Scientist: What is the target?

Colleague: FliS, a flagellar protein from Brockia lithotrophica. The site is mostly helical, with an adjoining loop. Structures and outcomes here are all computed, with no experiment behind them.

Scientist: The target sequence is MAVGEPEYPRAAAQAYEVQRVYSAPPEELVLLLYEAGARHGRRAIAALERRNFEEAHLRIVKMQDVLDSLLAGLREDLPLGRELAALYRFYKDHLVAANVRKDPVRVREAVEFFEEMAATWREAVRRARSAQGAAAERSV

The starting 80-residue minibinder is MSLEEFLRRRAKRRAIFATGLASMAKLYALVVETWDDIVEVVEEIEEEEDEEEIEEKMEMLEGLEEDYKAYVEAHLKSLD

Predicted structure:
């Protein structure tokens, strides 16, 4: 987009500055949710190893809260959204069972899911930030 | 979005936030909804040629930016 001359110069600049001012757009927040889920899960496993079932319970509930947050921000009207929603619901039920049974294996399976999603999402965010000129391309 | 709809959406979110009782999921919903409104207003500014309308939308955008910052901060704290 030609800066300073075309019909959109202020609006394009404003969109770019809004992203800079906030520094943490929703796609980056999704990464932080996955990371928090994995972190709480690792802490839950450690608590289970120490037979601290009260702490393990609280950490597993935090993992469920992460999945609820991911579901709340998800658009299910698209095929990828429906697939993600199914995965999030599966792991939420999985963690409920893990918490009832105090089962570190089920917790570890959820941790691995969060870590895999975090790694995938981190790469996606990295690629989007490397394409800094894409703000003008996004308006097309 | 009209000024009336902007005020209604914003008032609803601000009321929820003011309780101090919003869950992690509710805080994240506030973040996402506010971001979606920011994008909508920015797109409307890009399409608008009337300077008075642009100024109105810029004021709306300033309010949304303030809200977004507050909601993100609260959401990040809820992850602990």
């Amino acid at each position: 987009m030609a800066v300073g001359e075309p019909e959109y110069p202020r609006a394009a600049a404003q969109a770019y500055e809004v992203q800079r001012v906030y520094s943490a757009p929703p796609e980056e927040l999704v990464l932080l949710l996955y990371e928090a889920g994995a972190r709480h899960g690792r802490r839950a496993i450690a608590a289970l190893e120490r037979r601290n079932f009260e702490e393990a319970h609280l950490r597993i509930v935090k993992m469920q809260d992460v999945l609820d947050s991911l579901l709340a921000g998800l658009r299910e009207d698209l095929p990828l959204g429906r697939e993600l929603a199914a995965l999030y619901r599966f792991y939420k039920d999985h963690l409920v069972a893990a918490n009832v049974r105090k089962d570190p294996v089920r917790v570890r399976e959820a941790v691995e899911f969060f870590e895999e999603m975090a790694a995938t999402w981190r790469e996606a965010v990295r690629r989007a930030r490397s394409a800094q000129g894409a703000a003008a391309e996004r308006s097309v | 979005m009209s000024l009336e709809e902007f005020l209604r959406r914003r008032a609803k979110r601000r009321a929820i936030f003011a309780t101090g009782l919003a869950s992690m999921a509710k805080l994240y919903a506030l973040v996402v909804e506010t971001w979606d409104d920011i994008v909508e207003v920015v797109e409307e500014i890009e399409e608008e040629e009337d300077e008075e309308e642009i100024e109105e939308k810029m004021e709306m955008l300033e309010g949304l930016e303030e809200d977004y910052k507050a909601y993100v901060e609260a959401h990040l704290k809820s992850l602990d």

Round one is A25G+V31A, in binder helix 2. What do those residues touch?

Colleague: Ala25 rests on target Asp68 and Ser69, with a backbone hydrogen bond to the latter; Val31 grazes Leu29. The variant scores below the parent sequence and has no reliable pose. Glycine may loosen the helix, though both changes remove packing surface.

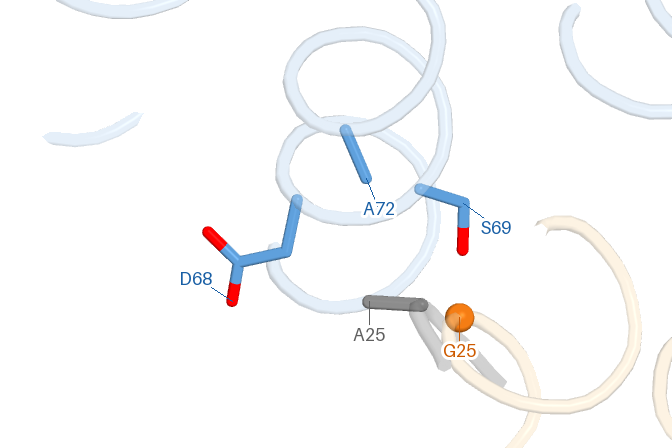
A25G near Asp68, Ser69 and Ala72, with the old side chain gray, the new orange and target residues blue. Each close-up shows one of several predicted models, with close polar atoms joined by dashes; the text follows the consensus of the predictions, so the two can differ.

Scientist: And A25V+E46Q+L64F+K69R?

Colleague: Besides Ala25's contacts, Glu46 meets target Ala11, Leu64 brushes Tyr22, and Lys69 has no steady partner. This set is predicted to destabilize the complex greatly. Its placement is uncertain; branched valine might crowd position 25, but that change isn't isolated.

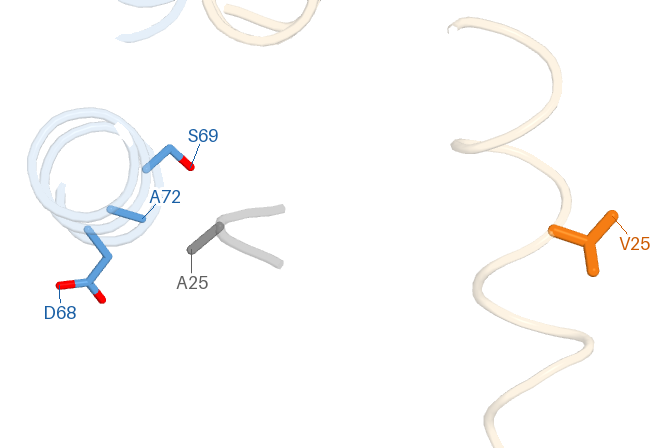
A25V overlaid on the parent's pose, near target Asp68, Ser69 and Ala72.

Scientist: What about Y28E+V32R+L61I+L79R?

Colleague: Tyr28 lies against target Leu29, Leu33, Ser69 and Gly73. Leu79 contacts Leu32, Leu33 and Ala36, with backbone hydrogen bonds to Arg39 and His40. Val32 skims Gly73, and Leu61 skims Val18. The result scores far below the parent, without a dependable pose. Burying charges against leucines is probably costly.

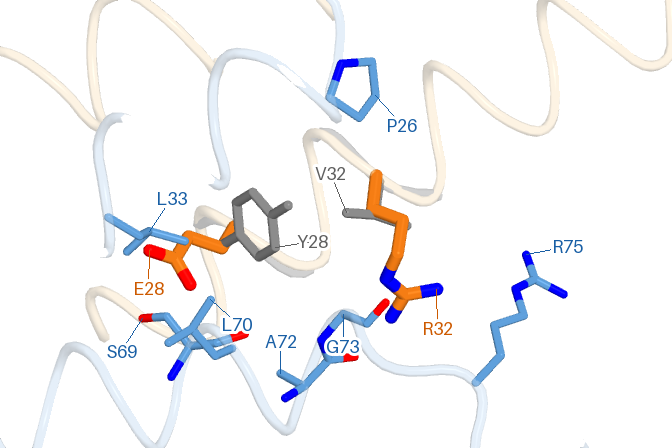
Y28E+V32R overlaid on the parent's pose, near target Leu33, Ser69 and Gly73.

Scientist: H75F, in helix 3?

Colleague: His75 sits on target Leu33. The change is predicted to stabilize the complex greatly and is carried forward. Phe75 reaches Leu29 as well, and its nonpolar ring likely suits these leucines better than polar histidine.

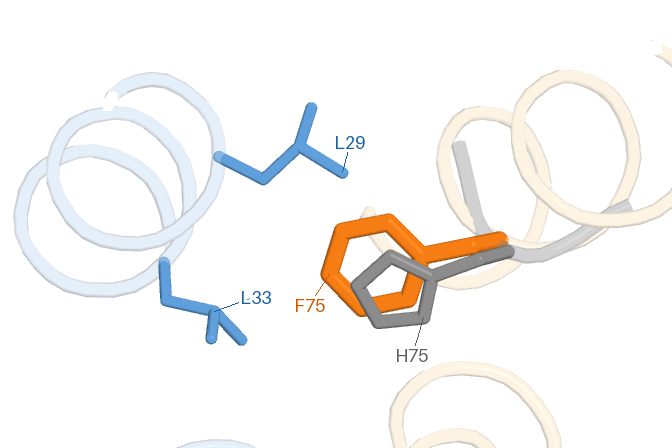
H75F beside target Leu29 and Leu33.

Scientist: Next, Y28F+L76I?

Colleague: Tyr28 now adds a hydrogen bond to target Pro26's backbone, while Leu76 lightly touches Leu29 and Leu32. The pair scores above the parent sequence and replaces it. Phe28 loses that bond but gains Val30, Ile76 settles on Leu32, and binder Val72 picks up Leu29. Better hydrophobic packing may explain it, through either change.

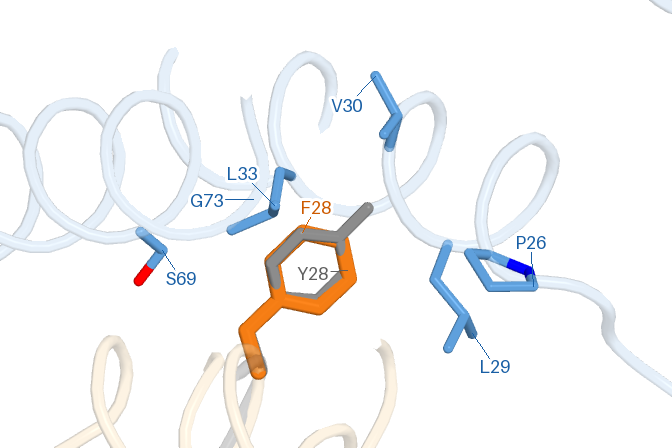
Y28F among target Pro26, Leu29, Val30 and Leu33.

Scientist: How does F75Y fare?

Colleague: Phe75 covers target Leu29 and Leu33. Tyrosine there scores far below it. Both contacts persist, and a hydrogen bond forms to Leu29's backbone, but that apparently doesn't repay the cost of taking a hydroxyl out of water.

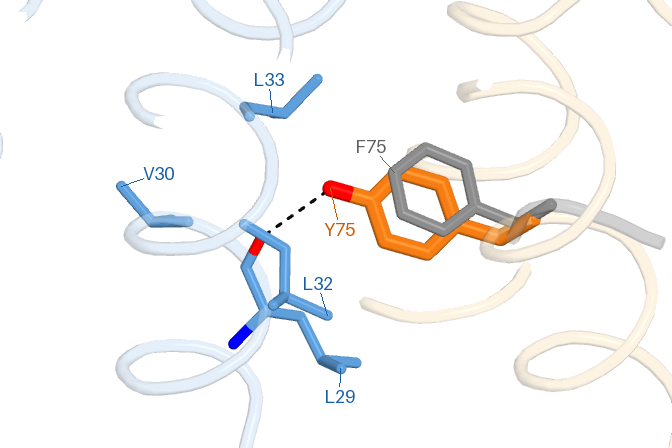
F75Y beside target Leu29, Val30, Leu32 and Leu33.

Scientist: A25D+E46D?

Colleague: Ala25 still sits on target Asp68 and Ser69; Glu46 now lacks a steady contact. These changes are predicted to destabilize the complex. Asp25 keeps alanine's contacts and Asp46 grazes Ala12. Repulsion from target Asp68 is a plausible cause.

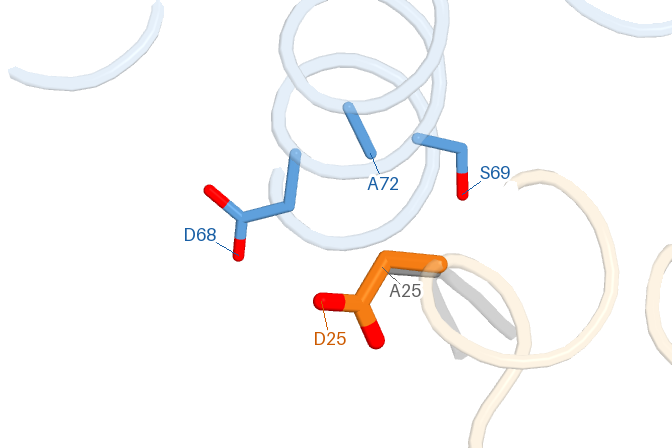
A25D near target Asp68, Ser69 and Ala72.

Scientist: Then F28L+V42T+E47H+E65V?

Colleague: Phe28 spans target Leu29, Val30, Leu33, Ser69 and Gly73. Val42 touches Tyr16, Glu65 hydrogen-bonds to Tyr16 and forms a salt bridge with Arg20, and Glu47 is free. The combination scores far below the parent. The binder shifts: Leu28 keeps only Leu29 and Ser69, Thr42 loses contact, and Val65 meets Val18. Leucine may cover too little of the ring's patch.

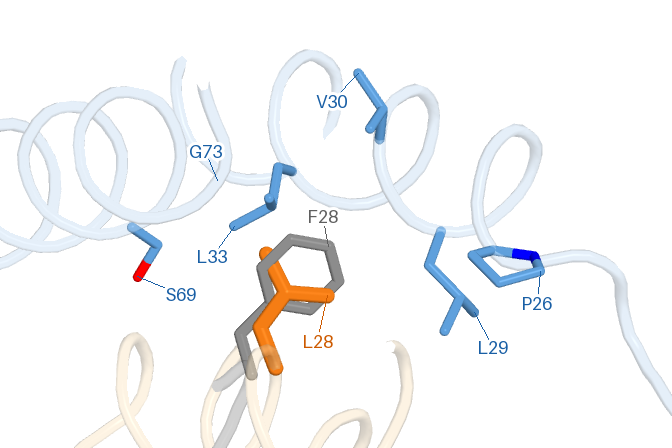
F28L near target Leu29, Val30, Leu33 and Ser69.

Scientist: What happens with L7R+F28M+W35Y+E65Q?

Colleague: Phe28 and Glu65 start as before, Trp35 lies over target Val21, Pro25 and Pro26, and Leu7 has no steady partner. The variant scores below the parent. In a shifted pose, Met28 retains just Leu33 and Ser69, Tyr35 loses Val21, and Gln65 only skims Ala15 and Gln19. Reduced packing could be responsible.

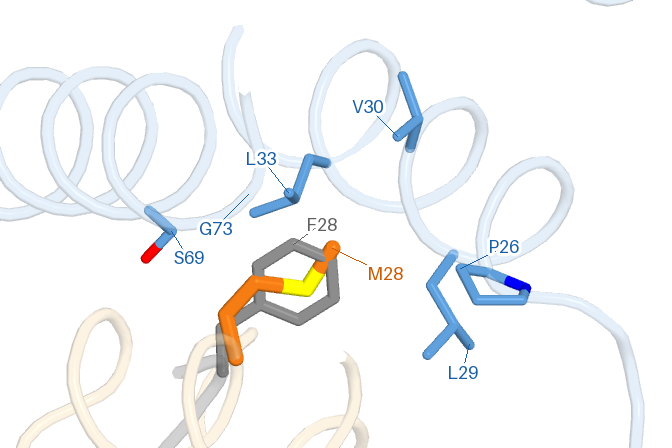
F28M near target Leu29, Val30, Leu33 and Ser69.

Scientist: V39Q+E49D?

Colleague: Neither Val39, in helix 2, nor Glu49, in a loop, steadily touches the target. The pair scores about level with the parent, which stays. The replacements also lack steady contacts, likely explaining the indifference.

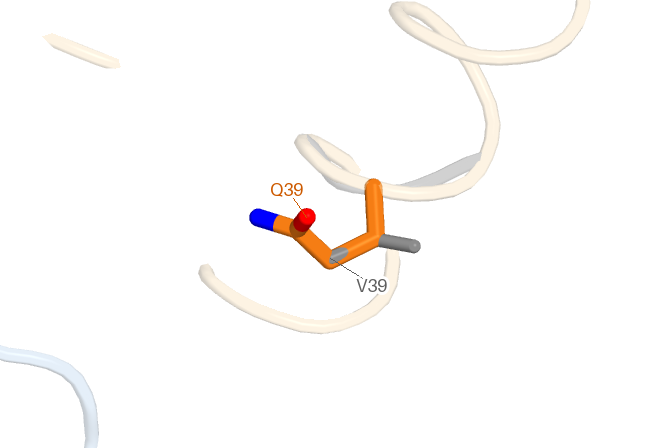
V39Q with the old binder overlaid on the new pose and no target residue close enough to draw.

Scientist: And F28Y+V72I+F75L+S78Y?

Colleague: Both phenylalanines press on target Leu29 and Leu33, Val72 touches Leu29, and Ser78 has a backbone hydrogen bond to Lys62. A large destabilization of the complex is predicted. No trustworthy pose emerges; reshaping several neighbors around Leu29 may spoil their fit.

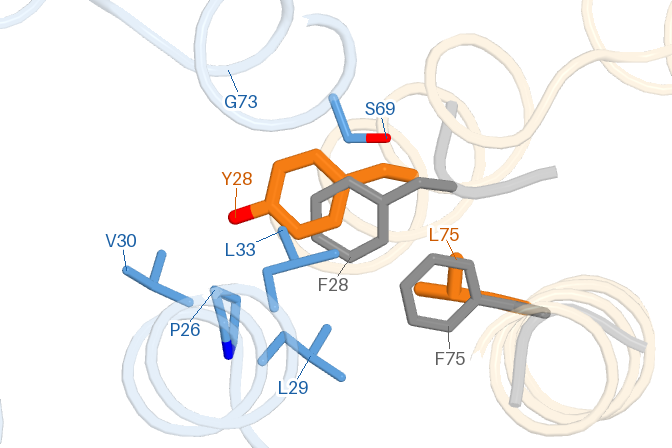
F28Y+F75L around target Leu29, Val30 and Leu33.

Scientist: A25Q+F28R+E46M+L61A?

Colleague: Ala25 and Phe28 share target Ser69, Leu61 rests on Tyr16, and Glu46 is unengaged. This scores far below the parent. The binder moves, Gln25 reaches Ala72 but loses the Ser69 hydrogen bond, and Arg28 keeps Leu33 while bonding to Ser69's backbone. Met46 gains Ala13 and Gln14, and Ala61 stays on Tyr16. Arginine probably suits the hydrophobic patch poorly.

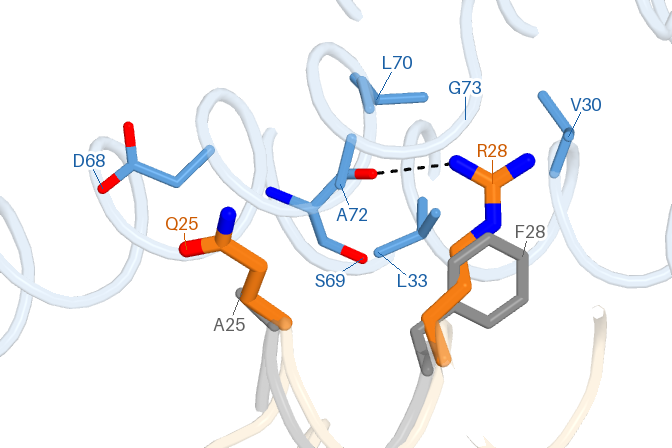
F28R+A25Q near target Leu33, Asp68, Ser69 and Ala72.

Scientist: What about E46Q+E65Q+K69E+I76L?

Colleague: Glu65 bonds to target Tyr16 and Arg20, Ile76 touches Leu32, and Glu46 and Lys69 have no steady partners. The set is predicted to stabilize the complex and becomes the parent sequence. The new contacts are all faint: Gln46 with Arg10 and Ala12, Gln65 with Arg20, Glu69 with Arg20, Tyr22 and Ser23, and Leu76 with Leu29 and Leu32. They don't explain the gain, which comes despite a lost salt bridge.

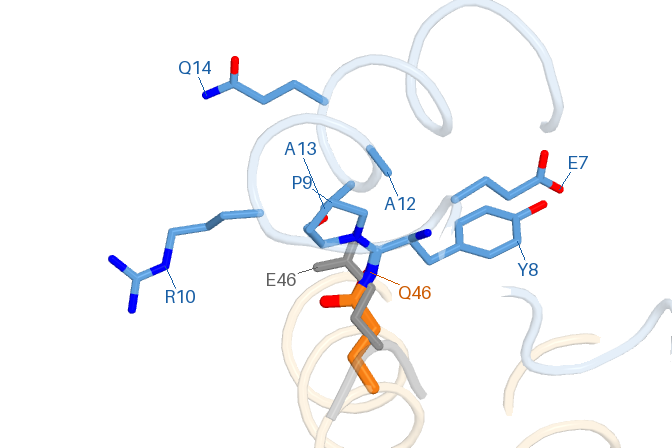
E46Q near target Arg10, Ala12 and Gln14.

Scientist: Does F75Y behave differently on this parent?

Colleague: Phe75 still lies on target Leu29 and Leu33, and the change again scores far below the parent. Tyr75 makes the same bond to Leu29's backbone, reinforcing the inference that a hydroxyl is unwelcome here.

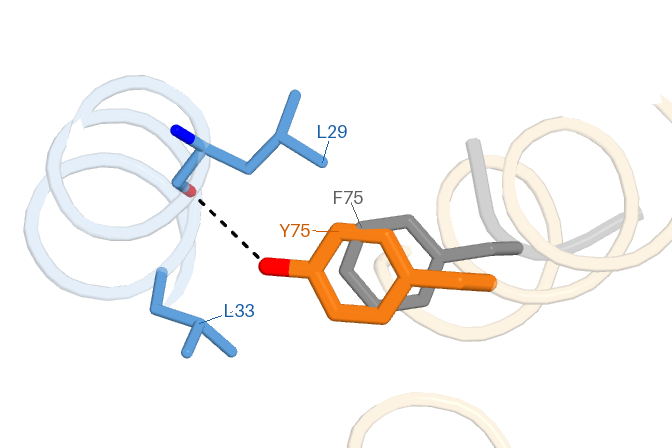
F75Y against target Leu29 and Leu33.

Scientist: M58A+Q65L+Y68F+S78A?

Colleague: Tyr68 touches target Ser23 and hydrogen-bonds to Ala24's backbone. Gln65 brushes Arg20, Ser78 bonds to Lys62, and Met58 is free. These are predicted to destabilize the complex severely. The pose moves, Phe68 disengages, and binder Met24 and Ala25 lose packing on Ser69. Leu65 finds Tyr22, and Ala78 keeps its backbone bond. Tyr68's hydroxyl may be an anchor.

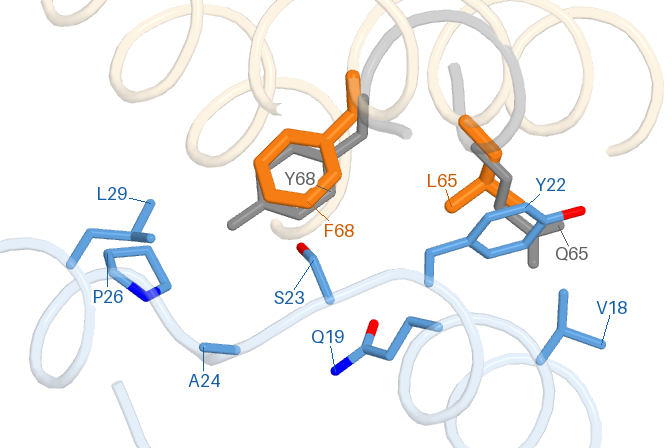
Y68F+Q65L near target Tyr22, Ser23 and Ala24.

Scientist: Now F28I+W35Y+Y68H+S78A?

Colleague: Phe28 covers its patch around target Leu29, Trp35 lies on Pro25 and Pro26, and Tyr68 and Ser78 bond as before. The variant scores far below the parent. With the binder displaced, Ile28 retains only Leu33 and His68 loses the Ala24 bond, while Tyr35 and Ala78 preserve their contacts. Either loss could matter.

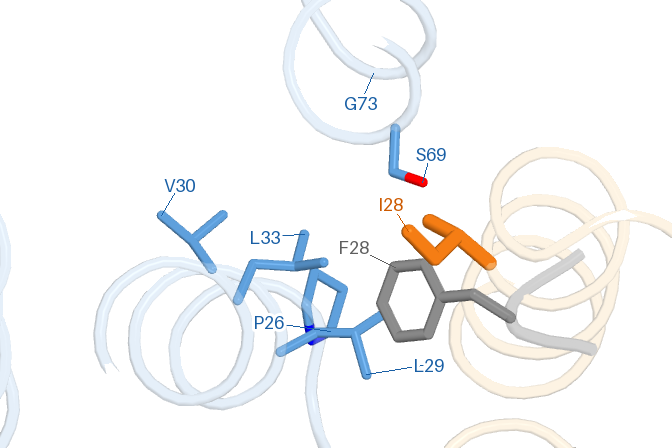
F28I near target Leu29, Val30, Leu33 and Ser69.

Scientist: V32S alone?

Colleague: Val32 just grazes target Pro26 and Gly73. Serine scores below it. Ser32 has no steady contact, and the pose shifts, bringing binder Met58 onto Gln14 and Gln65 onto Val18. Even light nonpolar contact may help seat the helix.

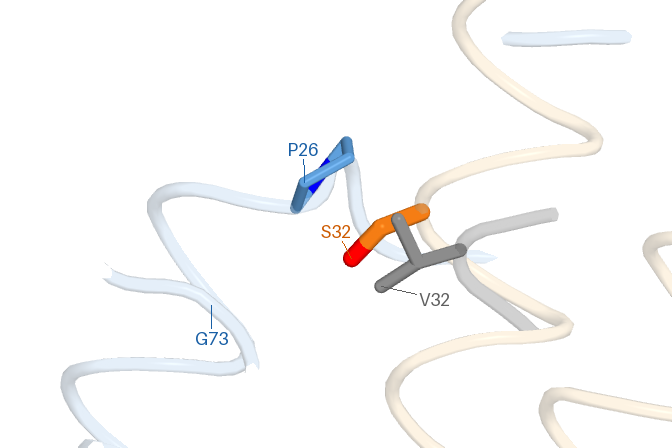
V32S near target Pro26 and Gly73.

Scientist: And I38F+F75Y?

Colleague: Ile38 currently has no steady partner; Phe75 covers target Leu29 and Leu33. The pair is predicted to destabilize the complex greatly, leaving the pose unresolved. F75Y does comparable harm alone, so the effect of I38F is unclear.

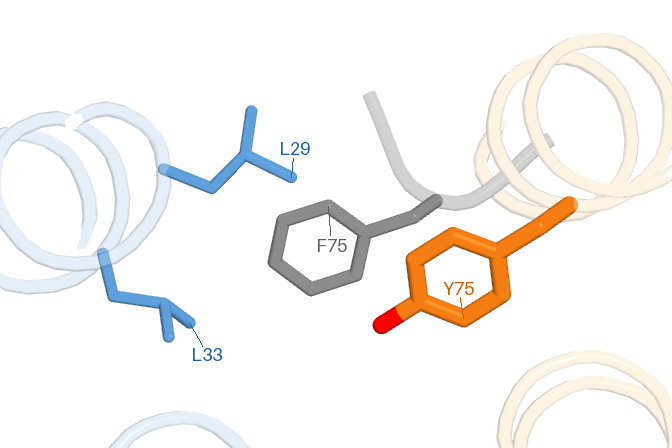
F75Y overlaid on the parent's pose, beside target Leu29 and Leu33.

Scientist: Which design comes out best?

Colleague: The one carrying Y28F+E46Q+E65Q+K69E+H75F, with position 76 back to leucine. It scores far above the start and has a confidently predicted interface: MSLEEFLRRRAKRRAIFATGLASMAKLFALVVETWDDIVEVVEEIQEEEDEEEIEEKMEMLEGLQEDYEAYVEAFLKSLD

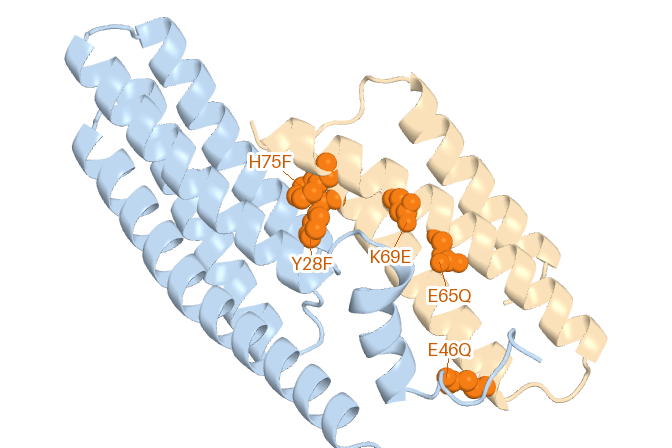
The final complex, with the target pale blue, the binder pale orange and changed side chains as orange spheres.

Scientist: So what does this target want?

Colleague: The predictions favor nonpolar coverage of target Leu29 and Leu33, using phenylalanine at binder positions 75 and 28, with Val72 and Leu79 alongside. The evidence is clearest at 75, where single changes isolate the effect.

They also favor small Ala25 against target Asp68 and Ser69, Trp35 over the prolines, Tyr68 bonding to the loop backbone, and nonpolar Val32. Of these, only Val32 is changed alone. Met24 lies on target Asp65, Val66 and Ser69 but is never varied, and position 78's bond to Lys62 needs only its backbone.

Avoid a hydroxyl at 75 and, more tentatively, charges against the leucines, nonaromatic residues at 28, and glycine or larger residues at 25. An added hydrogen bond need not improve predicted binding when it brings a polar group into a hydrophobic patch.